# Mutational analysis of a minibinder against NusB

The surface covered by the binder was a largely helical face of the transcription antitermination protein NusB from Alphaproteobacteria, where aliphatic and aromatic side chains lay among polar residues and neighbouring loops. The binder was an 81-residue helical miniprotein.

Target sequence: MKINNSKNNLNIGKSLSRLVAVQLLYKKNFDDITFPKIIEEFNQSNNHLLYENQRDDMDLVFFENLVNHLSKSLESIDKLISDYLQNNKLDRLELILAAILRLATCELLEFAEIPAKVIINEYVNLTNAFFDDQQPLLANGVIDGLARKIRENEFS

Starting binder sequence: MEIIRRIKARQKKGFKDETELIIFLEFIKVAVEVDKELDEESKERIIDAANYILEELSEGSDLSPEELLSYLLSVAEEVEE

The two are predicted to dock like this:
């Protein structure tokens, strides 16, 4: 029961897709690869150590749409994040945190059918799980602020 | 090694539930894969230890998240040398 509850959270298709997208965007910083190659490499299922037995549980359509939208809009997404940070520097954030902010912003912009509160909670869970102290506070404030700006109609 | 520092820092915070540990382990796996100081054998050893912990969690572990993470830390410290 305890383990099943934890596995159920990671086995929800879109939640797994977000986690894998963060992993791939992080990995991209260290490889000279393009966004299409990330999707191609993932679709070939050969990275056994990173994605062990999770591929069939992912929402693959959501994953590909999320990454493709990010690829097409990266410059405008980075501008939105940077304007909110007041030029206090997307380039200076830890790379995993930058990946989380980019994907959260992309999802807020492109997936209107997903409530902003759900998007906030999903990416806040990722920051809280990885970071030990002040980084989650900064990231969570940025995610919440961008959500309120992008999805005004969902907030009073 | 940066990986060891991250594991120790996260261990000090503690885990709210097993889902937080699962997500942390998944992030450690990708951080290890891209690490420029580790050789491939060392990367495989650390990632295999992380995957072992993930499997233990899926089967129902009697060990606490802190005990499980201590195993990962011990493997990471062995490969440092």
């Amino acid at each position: 029961m305890k383990i099943n509850n934890s596995k159920n959270n990671l086995n929800i298709g879109k939640s797994l897709s977000r986690l894998v997208a963060v992993q791939l965007l992080y990995k991209k910083n260290f490889d000279d690869i393009t966004f299409p190659k990330i999707i191609e490499e993932f679709n070939q299922s050969n990275n056994h150590l990173l994605y062990e037995n999770q591929r069939d549980d992912m929402d693959l359509v959501f994953f590909e749409n999320l990454v493709n939208h990010l690829s097409k809009s990266l410059e405008s997404i980075d501008k939105l994040i940077s304007d909110y940070l007041q030029n206090n520097k997307l380039d200076r954030l830890e790379l995993i945190l930058a990946a989380i902010l980019r994907l959260a912003t992309c999802e807020l912009l492109e997936f209107a059918e997903i409530p902003a509160k759900v998007i906030i909670n999903e990416y806040v869970n990722l920051t809280n799980a990885f970071f030990d102290d002040q980084q989650p506070l900064l990231a969570n404030g940025v995610i919440d602020g961008l959500a309120r700006k992008i999805r005004e109609n969902e907030f009073s | 090694m940066e990986i060891i520092r991250r594991i120790k820092a996260r261990q000090k915070k503690g885990f709210k539930d097993e889902t937080e540990l699962i997500i942390f382990l998944e992030f450690i796996k990708v951080a290890v894969e891209v690490d420029k100081e580790l050789d491939e054998e060392s990367k495989e050893r650390i990632i295999d230890a992380a995957n072992y912990i993930l499997e233990e969690l899926s089967e129902g572990s009697d060990l606490s998240p802190e005990e499980l993470l201590s195993y990962l830390l011990s493997v990471a410290e062995e490969v440092e040398e």

All structures and binding effects were computed rather than measured, with variants judged by a model's score for the interface. A script introduced each variant's mutations into the template, the best design so far, which was replaced only when a variant surpassed it.

## Phe27 to Asp and Glu33 to His

Mutating Phe27 to Asp and Glu33 to His, both in binder helix 2, caused a large predicted loss. Phe27 had rested against target Leu19, Val22, Ile96, Leu126 and Phe130, while Glu33 had formed a salt bridge with target Lys27. The variant could not be placed reliably on NusB. A carboxylate facing that hydrophobic patch was the likelier cause, although the mutations were not separated.

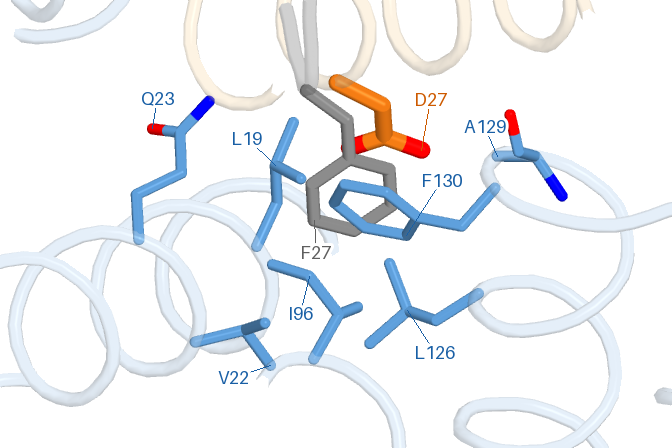
Binder Phe27 to Asp, with the old side chain in gray, the new one in orange and target residues, including Leu19, Ile96 and Phe130, in blue. Throughout, dashed lines are the polar contacts of just the one model drawn; some don't hold up in repeat predictions, and the text doesn't count them.

## Ala9 to Glu

Ala9 to Glu, in helix 1, left the score essentially unchanged. Alanine had only grazed target Asp132, and glutamate brought a like charge near it, while binder Phe27 lost contact with target Leu126. Solvent may have screened the repulsion.

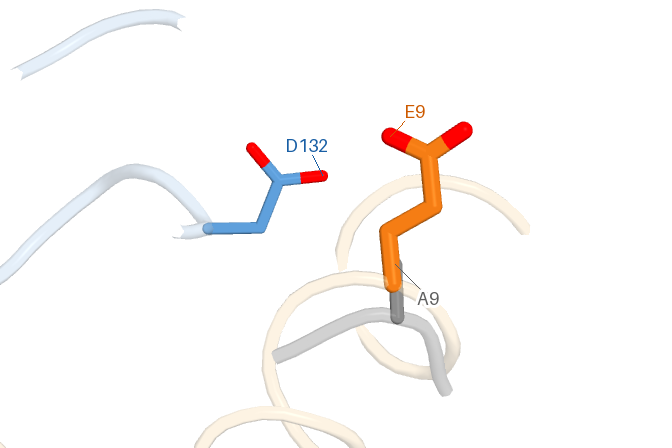
Binder Ala9 to Glu beside target Asp132.

## Thr19 to Glu and Glu26 to Ser

The variant combining Thr19 to Glu and Glu26 to Ser in helix 2 was superior by the score and became the template. Thr19 had lacked a stable partner, and Glu19 only brushed target Asn4. Ser26 retained the packing against target Leu19 and the backbone hydrogen bond to target Gln23, and added a hydrogen bond to target Gln54.

Elsewhere, binder Ile23 and Leu54 gained contacts with target Leu19 and Asn53, respectively, while binder Glu33 lost its salt bridge. The small serine may have allowed a closer fit, but neither mutation could be credited alone.

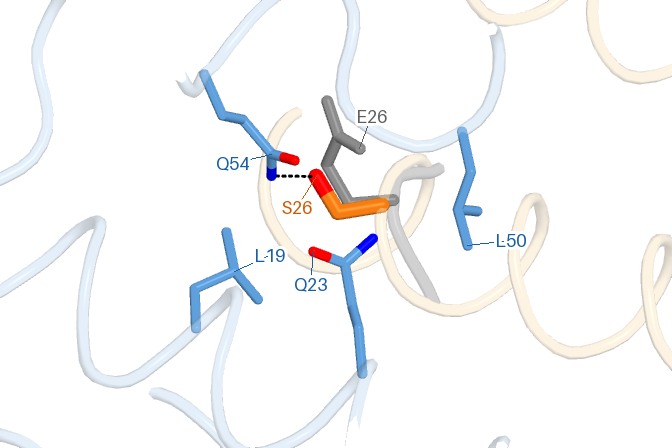
Binder Glu26 to Ser among target Leu19, Gln23, Leu50 and Gln54.

## Glu19 to Ser

The predicted effect of Glu19 to Ser was neutral. The marginal contact with target Asn4 disappeared, and binder Glu33 came to rest against target Leu50. Glutamate at position 19 therefore seemed to contribute little in this template.

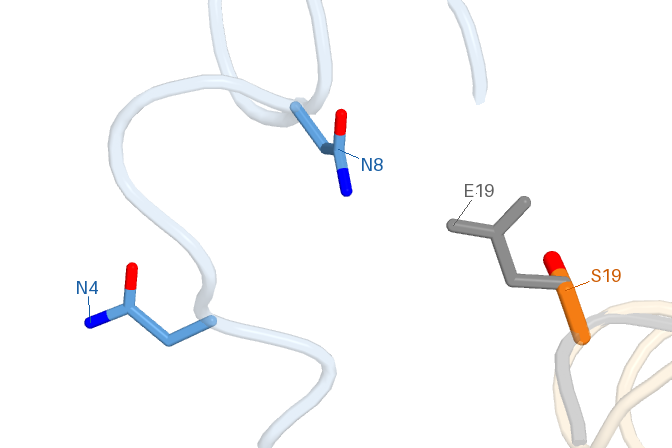
Binder Glu19 to Ser near target Asn4 and Asn8.

## Phe24 to Ile

Changing Phe24 to Ile in helix 2 gave a poorer predicted binder. Both side chains contacted target Phe130, but binder Lys13 lost its hydrogen bond to the backbone of target Phe131, while binder Asn51 gained packing against target Glu52. A broad aromatic ring probably complemented the target's phenylalanine better than the smaller, branched isoleucine.

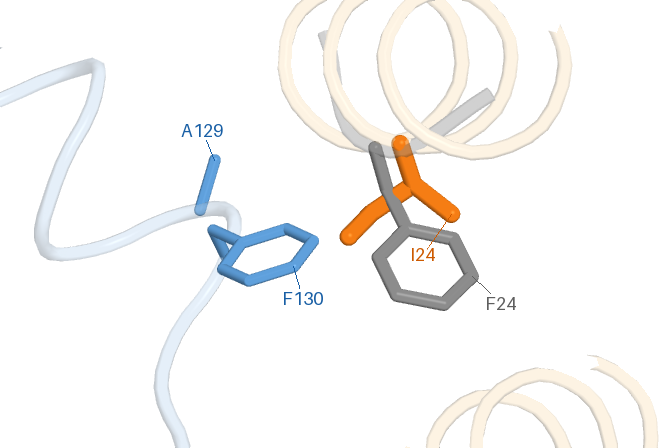
Binder Phe24 to Ile with target Ala129 and Phe130.

## Glu33 to Gln

Glu33 to Gln produced neither a predicted gain nor a loss. Glutamate had made only glancing contact with target Lys27 and His48, whereas the amide hydrogen-bonded to the backbone of target Asn47. Binder Ser26 lost its bond to target Gln54 and binder Ile23 its packing against target Leu19, so the changes may have cancelled.

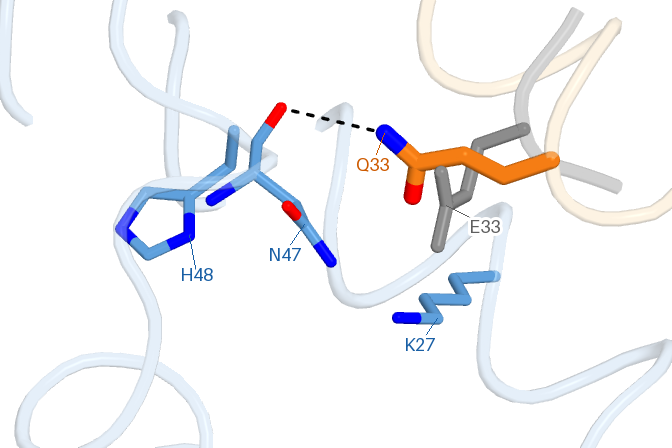
Binder Glu33 to Gln near target Lys27, Asn47 and His48.

## Arg6 to Trp and Glu19 to Leu

Together, Arg6 to Trp and Glu19 to Leu had a negative predicted effect. In helix 1, Arg6 had both lain against target Phe130 and formed a salt bridge with target Glu94; tryptophan preserved only the packing. Leu19 found no lasting partner. Since position 19 had tolerated serine, the missing salt bridge was the more plausible explanation.

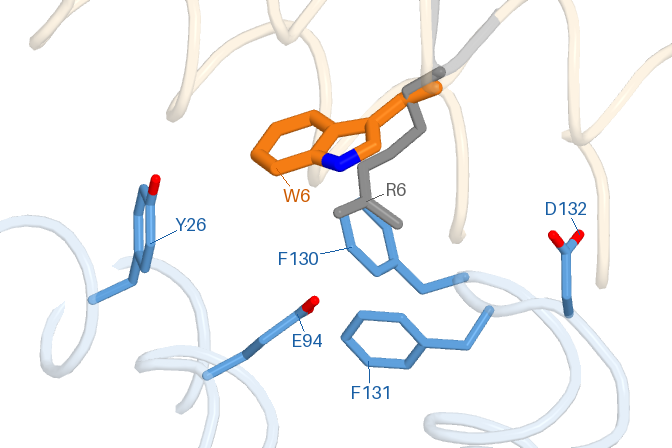
Binder Arg6 to Trp with target residues including Glu94, Phe130 and Phe131.

## Ala31 to Gly

With Ala31 to Gly, in helix 2, the variant was level with the template by the score. Either residue scarcely reached target Tyr26. The binder shifted, recovering the salt bridge from its Glu33 to target Lys27 but giving up hydrogen bonds to target Gln54 and Leu50. The methyl group apparently added little.

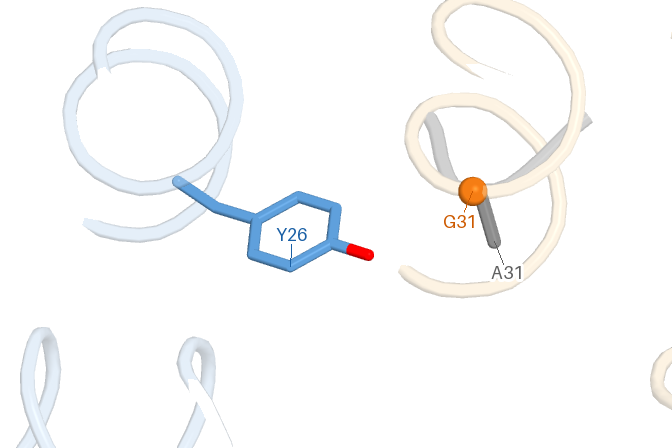
Binder Ala31 to Gly beside target Tyr26.

## Glu19 to Trp and Glu33 to Lys

The pairing of Glu19 to Trp and Glu33 to Lys was inferior by the score. Unlike glutamate, tryptophan spread across target Ile12, Ser15, Leu16 and Leu19, while Lys33 merely skimmed target Asn47. Binder Ser26 and Lys29 lost their hydrogen bonds to target Gln54 and Leu50. A positive charge near target Lys27 may have been unfavourable; whatever the cause, added packing did not ensure improvement.

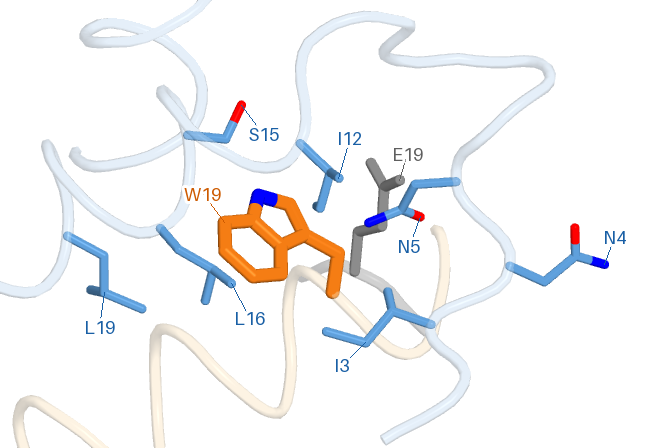
Binder Glu19 to Trp with target residues including Ile12, Ser15, Leu16 and Leu19.

## Lys29 to Val and Val30 to Phe

A large predicted loss followed Lys29 to Val and Val30 to Phe in helix 2. Lys29 had leaned on target Leu50 and hydrogen-bonded to its backbone, and valine did neither. Val30 had nestled among target Gln23, Tyr26, Lys27 and Leu50, whereas phenylalanine contacted target Gln23 and His48. The ring was perhaps too bulky for this site, although the lost loop contact could equally have been responsible.

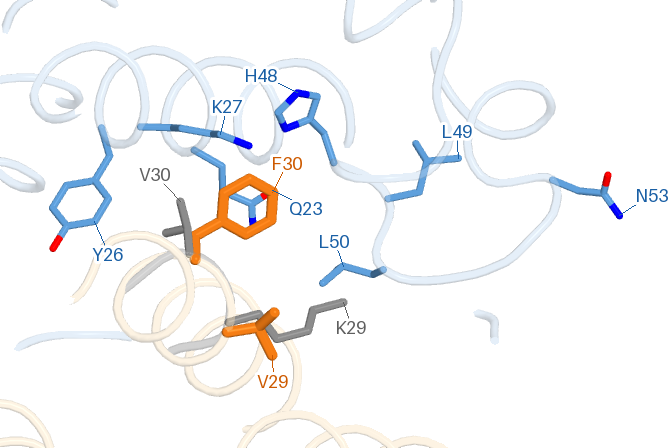
Binder Val30 to Phe and Lys29 to Val with target residues including Gln23, Tyr26, His48 and Leu50.

## Phe27 to Leu

Phe27 to Leu yielded a better predicted binder and was carried forward. Leucine kept the contacts with target Leu19, Val22, Ile96 and Phe130 but relinquished target Gln23 and Leu126. The binder shifted, bringing its Ala9, Arg10 and Ile28 against target Asp132, Ala129 and Phe130, respectively, at the expense of hydrogen bonds to target Gln54 and Leu50. A smaller side chain that remained hydrophobic probably let the surrounding residues settle more closely.

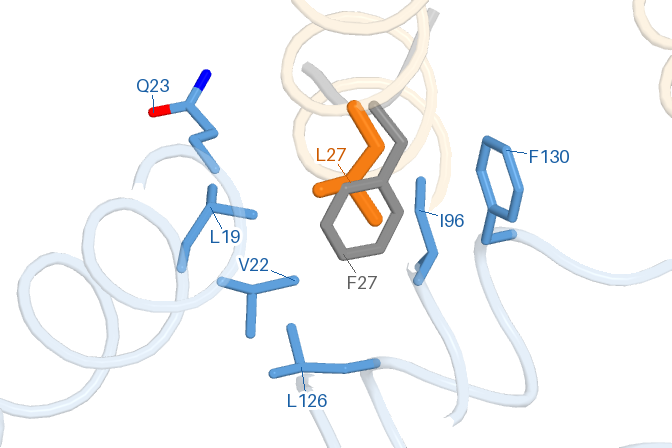
Binder Phe27 to Leu among target Leu19, Val22, Gln23, Ile96, Leu126 and Phe130.

## Ile28 to Leu

Ile28 to Leu, in helix 2, made no appreciable difference to the score. Leucine only just reached target Phe130, against which isoleucine had packed, and binder Leu27 lost contact with target Ile96. Neither contact appeared decisive.

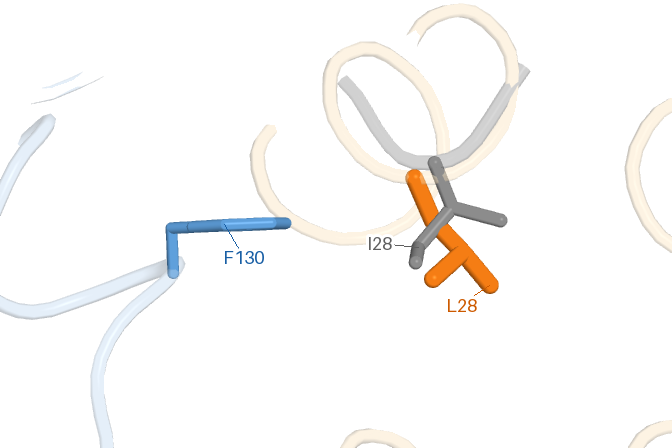
Binder Ile28 to Leu beside target Phe130.

## Arg6 to Leu and Glu19 to Leu

Arg6 to Leu with Glu19 to Leu resulted in a predicted loss. Leu6 could not form the salt bridge with target Glu94 and hardly met target Phe130; Leu19 again had no stable contact, and the binder moved on the surface. This supported a role for the arginine, with the caveat that both of its replacements had been accompanied by binder Leu19.

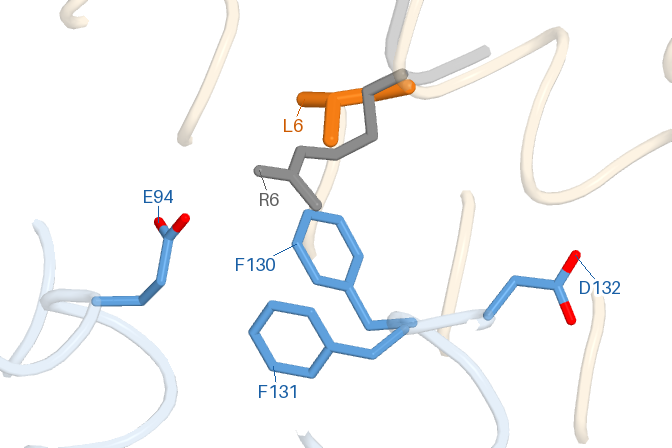
Binder Arg6 to Leu near target Glu94, Phe130, Phe131 and Asp132.

## Glu19 to Trp and Ile23 to Met

The combined predicted effect of Glu19 to Trp and Ile23 to Met in helix 2 was negligible. Tryptophan gained packing against target Ile12, Ser15 and Leu16, and methionine added target Asn125 to isoleucine's contacts with target Leu19, Leu126 and Ala129. Packing lost elsewhere, at target His48, Leu49 and Asp132, may have offset these additions.

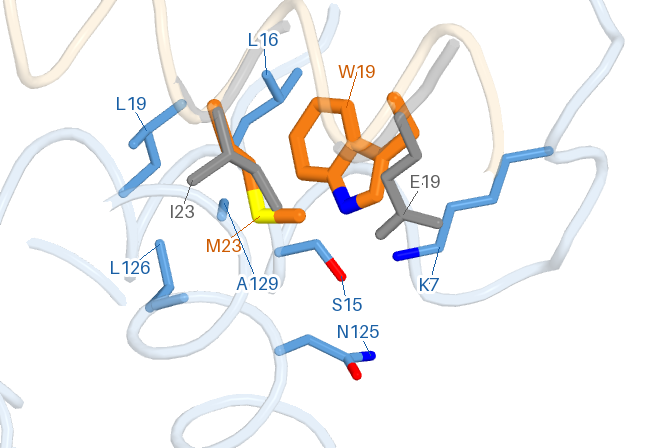
Binder Glu19 to Trp and Ile23 to Met with target residues including Leu16, Leu19, Asn125 and Ala129.

## Glu18 to Gln and Leu27 to Glu

The helix 2 mutations Glu18 to Gln and Leu27 to Glu made a far poorer predicted binder. Position 18 lost only a faint contact with target Asn4. Glu27 kept target Leu19 and met target Ala129 but abandoned target Val22, Ile96 and Phe130, and the binder adopted a different pose. As with aspartate, the cost of burying a charge was the probable cause.

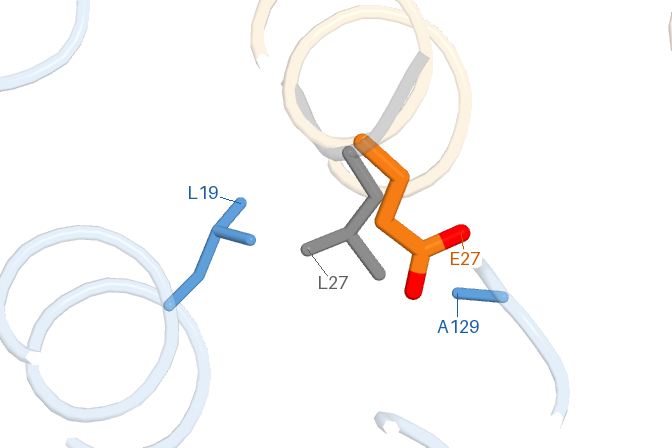
Binder Leu27 to Glu near target Leu19 and Ala129, with the old binder superimposed on the new pose.

## Ser26 to Glu and Ala31 to Gln

Ser26 to Glu and Ala31 to Gln brought a predicted gain, and both were retained. The restored Glu26 kept the contacts with target Leu19 and Gln23, and also reached target Leu50 and hydrogen-bonded to the backbone of target Tyr51. Gln31 packed against target Tyr26 and Phe130, where alanine had only grazed the tyrosine. Greater reach may have helped at either position, but their contributions were not isolated.

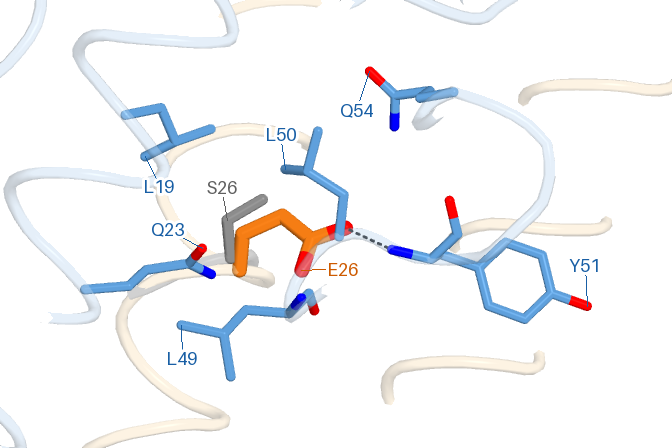
Binder Ser26 to Glu with target residues including Leu19, Gln23, Leu50 and Tyr51.

## The resulting design and the preferences of NusB

This last variant was the best overall, far superior to the starting design by the score and with a confidently predicted interface. Its net mutations were Thr19 to Glu, Phe27 to Leu and Ala31 to Gln.

Final binder sequence: MEIIRRIKARQKKGFKDEEELIIFLELIKVQVEVDKELDEESKERIIDAANYILEELSEGSDLSPEELLSYLLSVAEEVEE

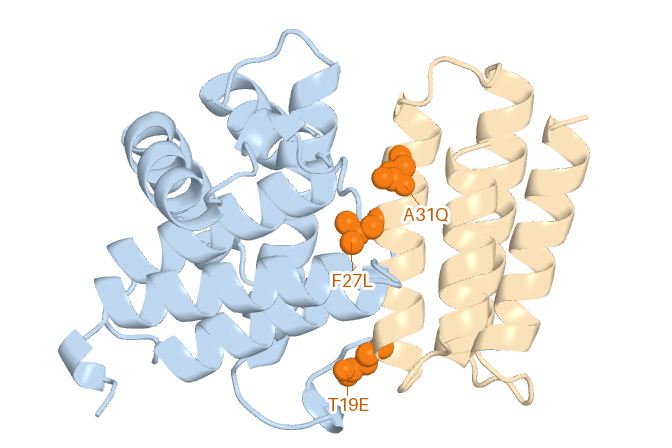
The whole final complex, with the target in pale blue, the binder in pale orange and side chains that differ from the start as orange spheres.

The predictions favoured a hydrophobic core on binder helix 2, with Ile23, Phe24, Leu27 and Ile28 covering the patch around target Leu19 and Phe130. Leucine was preferred to phenylalanine at position 27, and phenylalanine to isoleucine at position 24. Binder Val30, Gln31 and Val34 extended this surface over target Tyr26.

Polar contacts surrounded the core in the favoured design. Binder Arg6, Glu19 and Glu33 paired with target Glu94, Lys7 and Lys27, respectively, and binder Arg10 and Lys13 hydrogen-bonded to the target backbone around Asn128. Binder Glu26 and helix 3 engaged the target loop bearing Tyr51. Binder positions 9, 19, 28, 31 and 33 each tolerated a single substitution, and both serine and glutamate at position 26 appeared in improved variants.

On the evidence of paired mutations, the predictions disfavoured an acidic residue at binder position 27, a hydrophobic replacement for Arg6, and a bulky ring at position 30 combined with the loss of Lys29. They favoured well-fitted hydrophobic side chains bordered by complementary charges over simply adding bulk.